A proline in a loop of the target, an HTH hxlR-type domain-containing protein from Eubacteriales, lies against serine, tryptophan and isoleucine side chains of the starting nanobody. The site also offers greasy patches and positively charged residues.

Target sequence: MISFNNKKYVCLLDFAMDFIRGKWKALILCNLYNEPKRFLELQRMVEGISQKILNQNLKELETDGLVYKVLYAEIPPKIEYYLTDKGKEMTKLIKEFEAWSVKYYPELNGSCEYSSSKDSN

Starting nanobody: EVQLVESGGGVVQPGGSLRLSCAASGFTVEDNNMSWVRQAPGKGPEWVSSIFVEDGLPLYADSVKGRFTISRDNSKNTLYLQMNSLRPEDTALYYCAKEDDDTGGIVYSSQGTLVTVSS

The predicted pose of the binder on its target:
């Protein structure tokens, strides 16, 4: 048994998996891998997520040290979400799940498409 | 079509209060990042306050903190700015603004509402 932040874990694998629990966190992290994104941009890219659930997941990812936000002093200000270094390393591991799917289920056609710099406009 | 129509400006004495309104159409205020920006005569635009979709997170310029309150009424699809303890330097044309979801750019109301603080 491992204890961390008032939670108990069976082993380090159990601990690591808790960082990406639920339907949405892995998708959010992957959409932040190549570039930062605004909140509403993330909601658009992670199809089906509500604003409430996205906000909840971003707060948890921030608390867990995988994501941070930056306030840019523009007029008006802009908030963008970024991966931390720990978040980038976790996301590299997560992307191997998609690679596994491509290898073992090549008949499926639906790789995740991650946004790039197109939202700069 | 996205439209923003502001109202509630006027002439007040220092220390007075005003409440600005911004009625929105073509989108839902609750689902968008919304802002107030002002422009004093002969000066560039100055950010006043924003309310973000993340649980209605309000932010304020240092010059207005503690005096101004941004809010929204989702049933009326309207953004508000409550301005208390007004000062002569708050005199400006006040605009409301919406972040454009597709471009990240800003859509401003076209006319603004004038606030004049003078004795």
């Amino acid at each position: 048994m491992i204890s961390f932040n008032n939670k108990k874990y069976v082993c380090l694998l159990d601990f690591a998996m808790d960082f990406i629990r639920g339907k949405w966190k892995a998708l959010i992290l992957c959409n932040l891998y190549n570039e930062p994104k605004r909140f509403l941009e993330l909601q658009r890219m992670v199809e089906g997520i509500s604003q409430k659930i996205l906000n909840q997941n971003l707060k948890e990812l921030e608390t867990d040290g995988l994501v941070y936000k930056v306030l840019y002093a523009e007029i008006p200000p802009k908030i963008e979400y970024y991966l931390t270094d720990k978040g980038k390393e976790m996301t590299k591991l997560i992307k191997e799940f998609e690679a596994w799917s491509v290898k073992y289920y090549p008949e499926l056609n639906g790789s995740c498409e991650y946004s790039s710099s197109k939202d700069s406009n | 079509e996205v439209q923003l129509v502001e109202s509630g400006g006027g002439v007040v004495q220092p220390g007075g209060s005003l409440r600005l309104s911004c009625a929105a159409s073509g989108f839902t205020v609750e689902d968008n990042n919304m802002s107030w920006v002002r422009q004093a005569p002969g000066k560039g635009p100055e950010w006043v306050s924003s309310i973000f979709v993340e649980d209605g997170l309000p932010l304020y310029a240092d010059s207005v903190k503690g005096r101004f309150t941004i809010s929204r009424d989702n049933s009326k699809n309207t953004l508000y700015l409550q301005m208390n303890s007004l000062r002569p330097e708050d005199t400006a044309l006040y605009y409301c603004a919406k972040e454009d979801d597709d471009t990240g750019g800003i859509v401003y109301s076209s006319q603004g509402t004038l606030v004049t603080v003078s004795s």

Every structure and binding effect here is a computed estimate, presumably reasonable but never measured. Residues are numbered sequentially along each chain, not by an antibody scheme. Each trial changes the baseline, the best binder so far.

## Trial 1

Might changing aspartate 31 to leucine, glutamate 54 to aspartate and aspartate 102 to glutamate weaken predicted binding? It strengthens it, in fact, and this becomes the baseline. The longer Glu102 rests against target Arg44, and binder Asp100 gains a backbone hydrogen bond to target Arg38. Positions 31 and 54 keep their partners. No single change can take the credit.

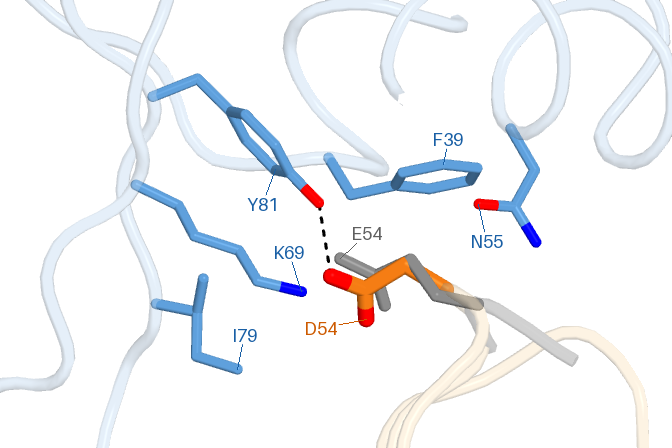
Glutamate 54 (old, gray) to aspartate (new, orange), with target residues in blue, including Phe39 and Tyr81. The close-ups each come from a single predicted structure, whose polar contacts are dashed; only those that persist from model to model count as bonds in the text.

## Trial 2

Does changing phenylalanine 52 to tyrosine, aspartate 54 to glutamate and aspartate 55 to glycine weaken or strengthen modelled binding? It weakens it. Tyr52 adds a hydrogen bond to the backbone of target Pro77, but glycine forfeits the salt bridge to target Lys59, which may matter more.

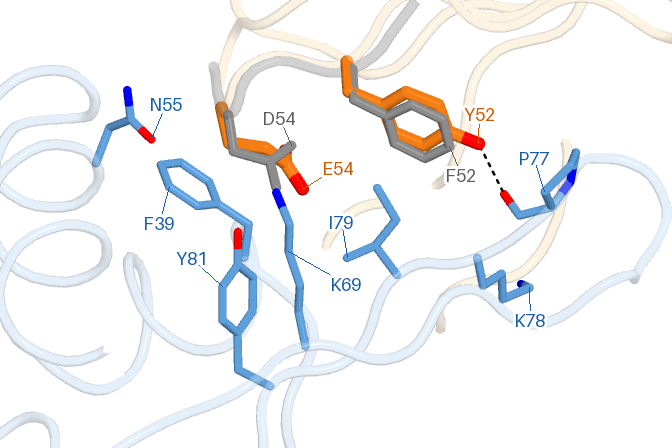
Aspartate 54 to glutamate and phenylalanine 52 to tyrosine, near target Phe39, Pro77 and Tyr81.

## Trial 3

You need predicted binding at least as good as the baseline's: does changing asparagine 32 to tyrosine and valine 53 to histidine clear that bar? No, it falls far short. No reliable pose emerges. Val53 nestles against target Phe39, Leu40 and Gln51, where a larger, more polar ring may fit poorly.

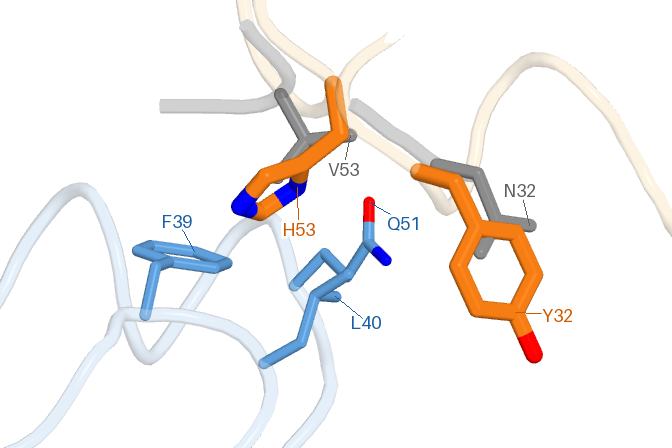
Valine 53 to histidine and asparagine 32 to tyrosine, laid onto the baseline pose beside target Phe39, Leu40 and Gln51.

## Trial 4

Would changing asparagine 33 to histidine and glycine 105 to alanine lower predicted affinity? Yes, greatly. The binder cannot be placed with confidence. Asn33 only grazes target Leu40 and Gly105 has no steady partner, so contacts do not explain the loss.

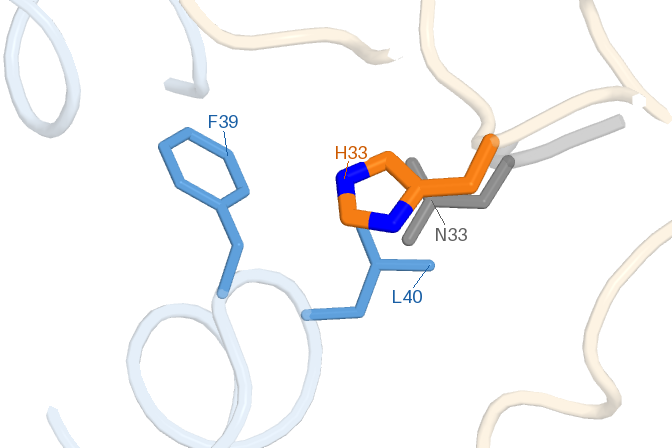
Asparagine 33 to histidine, near target Phe39 and Leu40.

## Trial 5

Which way does computed binding move with serine 35 to glycine, phenylalanine 52 to glutamate and glutamate 102 to arginine? Sharply down, with the pose uncertain. In the baseline, Ser35 meets target Pro76, and Phe52 covers target Pro77 and Ile79. Putting a charge on that nonpolar surface is one plausible cost.

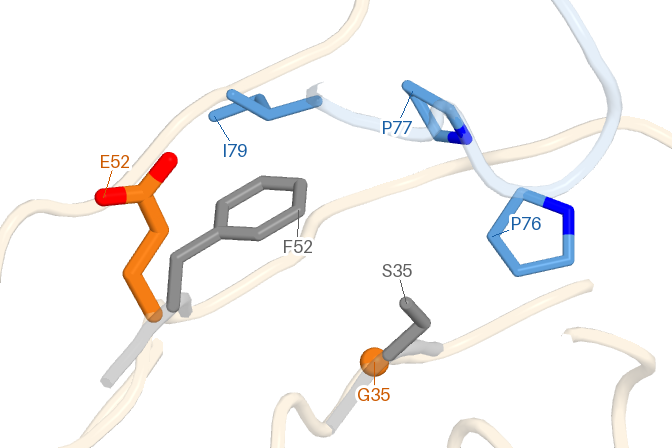
Phenylalanine 52 to glutamate and serine 35 to glycine, laid onto the baseline pose beside target Pro76, Pro77 and Ile79.

## Trial 6

Can aspartate 101 to serine keep up with the baseline in the prediction? Yes, it roughly matches, though it is not kept. Serine preserves the backbone hydrogen bond to target Arg38 and the contact with target Leu40, suggesting this charge is dispensable.

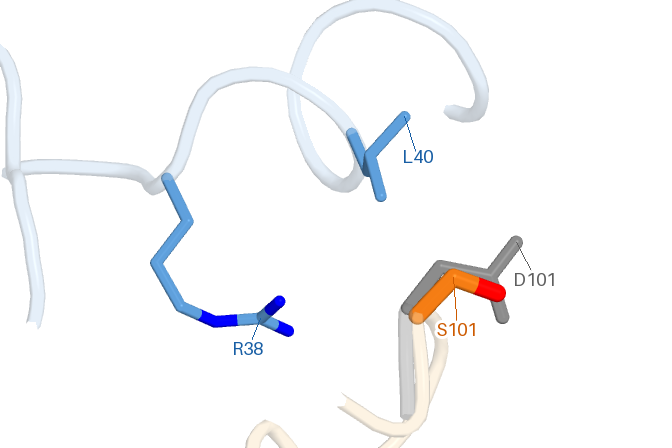
Aspartate 101 to serine, beside target Arg38 and Leu40.

## Trial 7

Is weaker binding expected from aspartate 55 to tyrosine, glutamate 99 to aspartate and aspartate 101 to tyrosine? Yes, it is. Asp99 still pairs with target Arg38, and both rings find surfaces to lean on. That apparently fails to repay position 55's lost salt bridge to target Lys59 and position 101's lost backbone bond to Arg38.

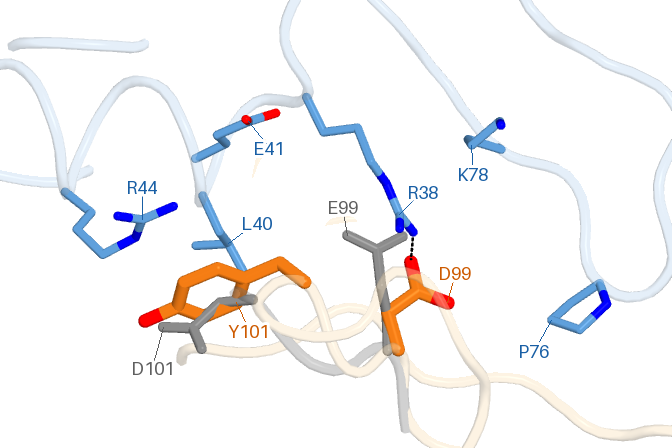
Aspartate 101 to tyrosine and glutamate 99 to aspartate, near target Arg38, Leu40 and Arg44.

## Trial 8

Does glutamate 102 to arginine loosen or tighten predicted binding? Neither; it holds about steady, and the baseline stays. Contact with target Arg44 fades, while binder Asp55 gains a salt bridge to target Lys69. A negative charge at 102 seems optional.

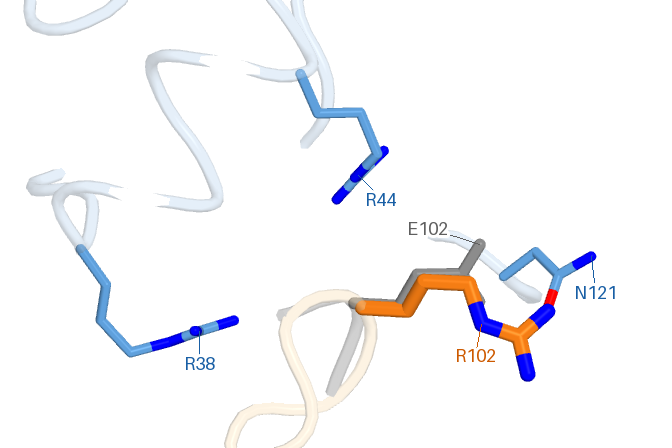
Glutamate 102 to arginine, with target Arg38, Arg44 and Asn121.

## Trial 9

Does serine 50 to valine meet the baseline's computed standard? No, it falls short. Serine merely brushes target Pro76 and Pro77, whereas valine presses on Pro77, and binder Phe52 gains contact with target Leu71 and Lys78. These added contacts leave the decline unexplained.

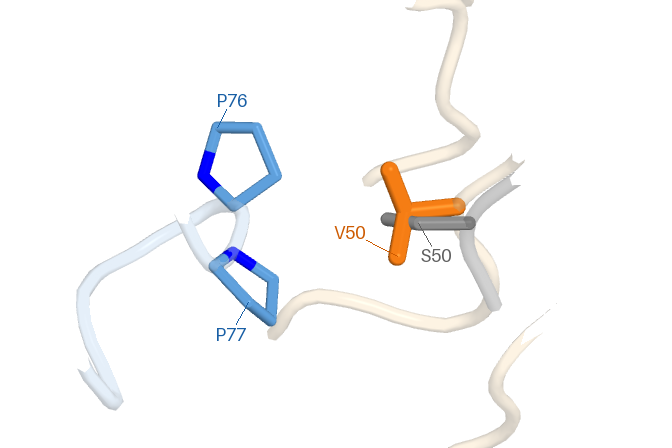
Serine 50 to valine, beside target Pro76 and Pro77.

## Trial 10

Might asparagine 33 to aspartate, glutamate 102 to alanine and isoleucine 106 to tyrosine weaken modelled binding? Yes, by a wide margin. Ile106 lies against target Pro76, where tyrosine could be too bulky, but the variant has no dependable pose to confirm this.

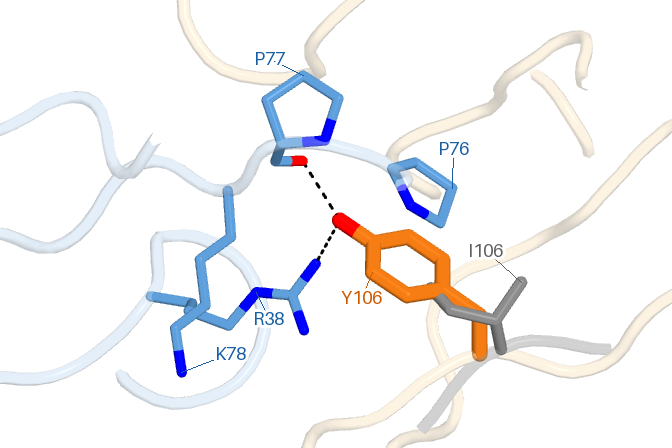
Isoleucine 106 to tyrosine, near target Arg38, Pro76 and Lys78.

## Trial 11

Do glutamate 30 to threonine, aspartate 100 to tryptophan and glycine 104 to tryptophan help or hurt predicted binding? They hurt it badly. Neither tryptophan finds a lasting partner, and binder positions 100 and 101 lose their backbone bonds to target Arg38, perhaps because the rings reshape the loop. Thr30 takes over binder Leu31's backbone bond to target Gln51.

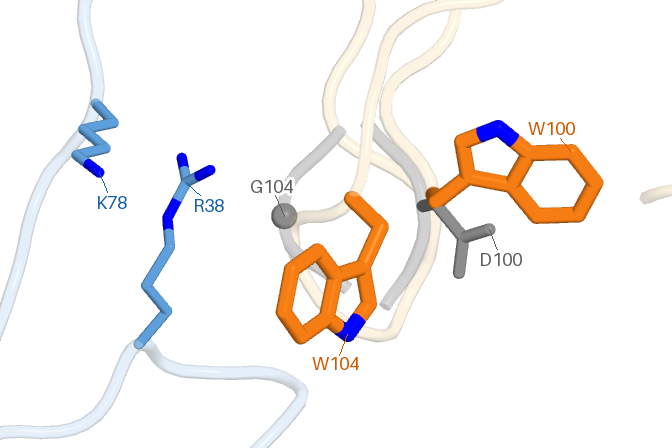
Glycine 104 and aspartate 100 each changed to tryptophan, with target Arg38 and Lys78.

## Trial 12

With aspartate 55 to glutamate and isoleucine 106 to leucine, is predicted affinity at least maintained? No, it drops. Glu55 keeps its charge but loses the salt bridge to target Lys59, suggesting that length matters. Leu106 still meets target Pro76, but binder Ser35 and Trp47 no longer do.

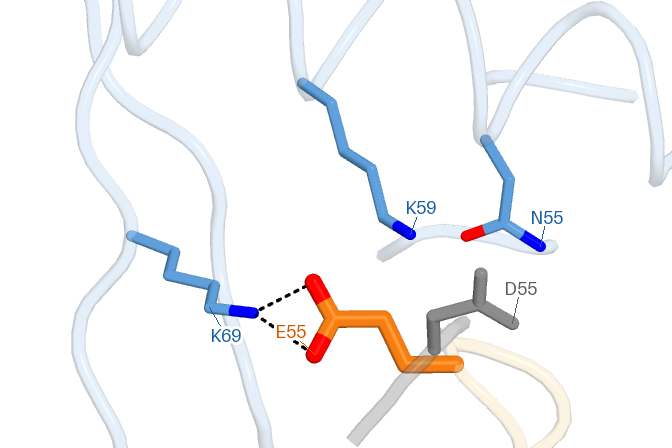
Aspartate 55 to glutamate, with target Asn55, Lys59 and Lys69.

## Trial 13

Would valine 53 to isoleucine make a weaker binder in the prediction? Yes, it would. Isoleucine touches the same target residues, Phe39, Leu40 and Gln51, but binder Leu31 loses its backbone bond to Gln51. The extra carbon may crowd a snug spot.

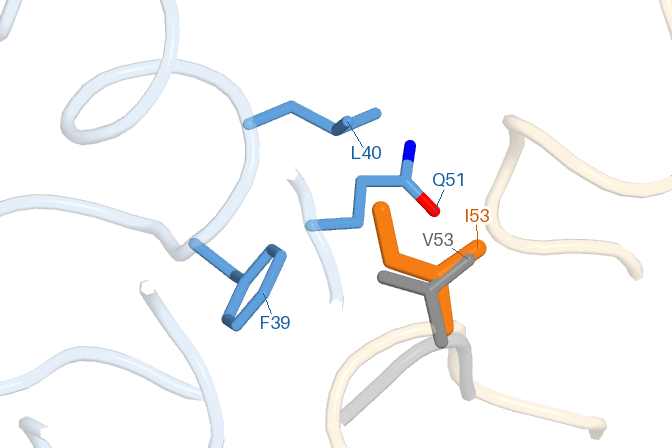
Valine 53 to isoleucine, against target Phe39, Leu40 and Gln51.

## Trial 14

Does glycine 104 to glutamate lower or raise computed affinity? It lowers it. Glu104 gains a backbone bond to target Lys78, but hydrogen bonds vanish between binder Asp100 and target Arg38, and between binder Tyr108 and target Ile75. The loop may need glycine's flexibility.

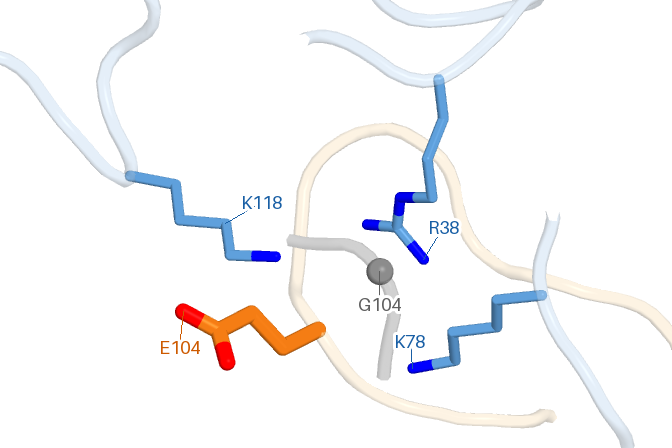
Glycine 104 to glutamate, with target Arg38, Lys78 and Lys118.

## Trial 15

Do aspartate 54 to tryptophan and glutamate 99 to tyrosine clear the baseline's predicted bar? No, they miss it by far, leaving the pose in doubt. Asp54 hydrogen-bonds to target Tyr81 and Glu99 pairs with target Arg38, roles that large, uncharged rings probably fill poorly.

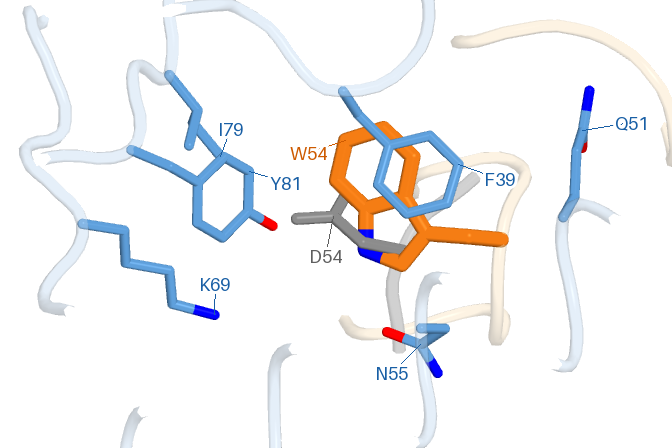
Aspartate 54 to tryptophan, near target Phe39, Ile79 and Tyr81.

## Trial 16

Might aspartate 101 to serine with isoleucine 106 to histidine weaken predicted binding? No, it grows stronger, and both changes join the baseline. Serine alone is neutral in trial 6, which points to histidine, at least in this pairing. His106 rests on target Pro76 as isoleucine does. A compact, flat ring may suit proline, though the contacts show no difference.

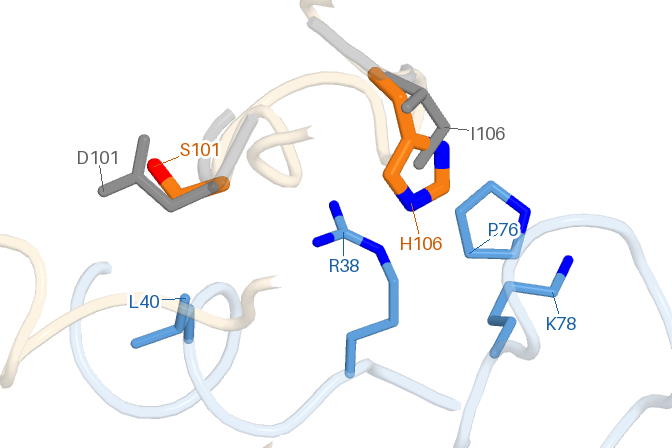
Aspartate 101 to serine and isoleucine 106 to histidine, with target Arg38, Leu40 and Pro76.

## Trial 17

Does proline 58 to leucine weaken or strengthen modelled binding? It strengthens it, and is carried forward. Neither residue steadily touches the target, but binder Asp54 now reaches target Ile79. Removing proline's backbone constraint may let the neighboring loop settle.

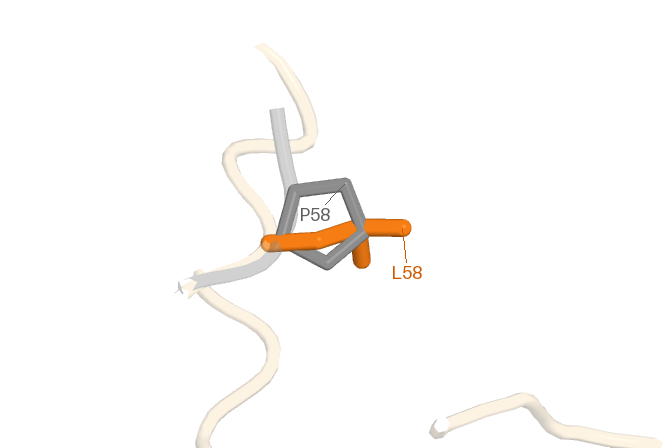
Proline 58 to leucine, with no target residue close enough to draw.

## Trial 18

Are leucine 57 to asparagine and threonine 103 to glutamine expected to do at least as well as the baseline? No, they do worse. Both positions only skim the target before and after, so the cost may be indirect. Binder Asp54 leaves target Ile79, and binder Glu102 loses a backbone bond to target Arg38.

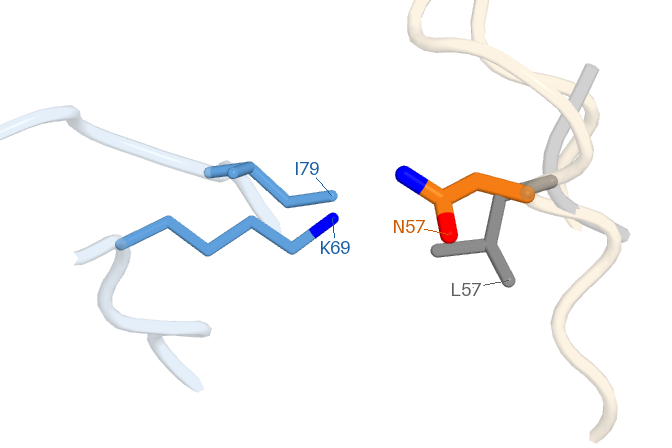
Leucine 57 to asparagine, near target Lys69 and Ile79.

## Trial 19

Would leucine 59 to lysine and tyrosine 108 to alanine reduce predicted affinity? Yes, severely. The new lysine still meets target Leu71, but alanine gives up tyrosine's light touch on target Ile75 and Pro76. Binder Ser35 and Val37 also lose Pro76, suggesting a wider shift that a new salt bridge from binder Glu102 to target Arg44 cannot offset.

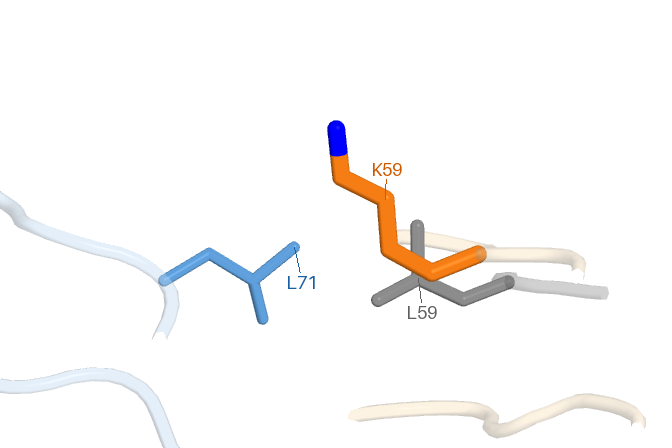
Leucine 59 to lysine, beside target Leu71.

## What the predictions favor

The best design comes from trial 17 and is predicted to bind far better than the start, with a confidently modelled interface. It carries Leu31, Asp54, Leu58, Ser101, Glu102 and His106.

Final sequence: EVQLVESGGGVVQPGGSLRLSCAASGFTVELNNMSWVRQAPGKGPEWVSSIFVDDGLLLYADSVKGRFTISRDNSKNTLYLQMNSLRPEDTALYYCAKEDSETGGHVYSSQGTLVTVSS

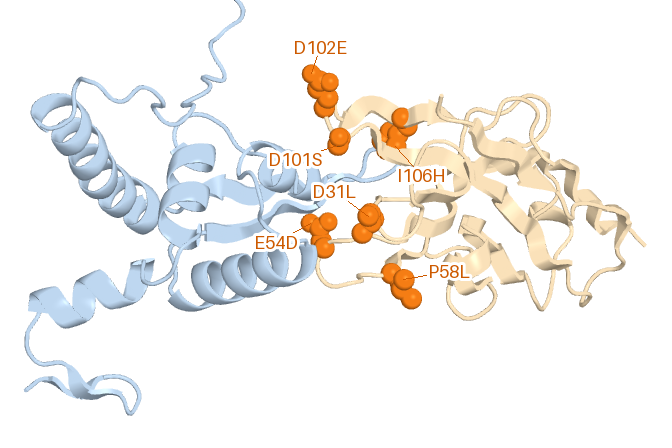
The final complex, with the target pale blue, the binder pale orange and side chains that differ from the start as orange spheres.

The predictions favor a close, mostly uncharged cradle for the target's Ile75, Pro76 and Pro77 loop, built from binder Ser35, Val37, Trp47, Phe52 and His106. Nearby, binder Leu59 covers target Leu71.

Binder positions 53 to 55 fare best with short side chains: valine against target Phe39 and Leu40, aspartate bonded to target Tyr81, and aspartate paired with target Lys59. Behind them, leucine is preferred to proline at 58.

Target Arg38 takes an acid at binder position 99 and backbone hydrogen bonds from 100 to 102, where loop shape seems to matter more than the charge at 101 or 102. Target Gln51 likewise takes a backbone bond from binder Leu31.

The predictions argue against enlarging binder Ser50, Val53 or Gly104. Less certainly, because those changes come in groups, they also discourage replacing Asp55, putting a charge at 52, or trimming Tyr108.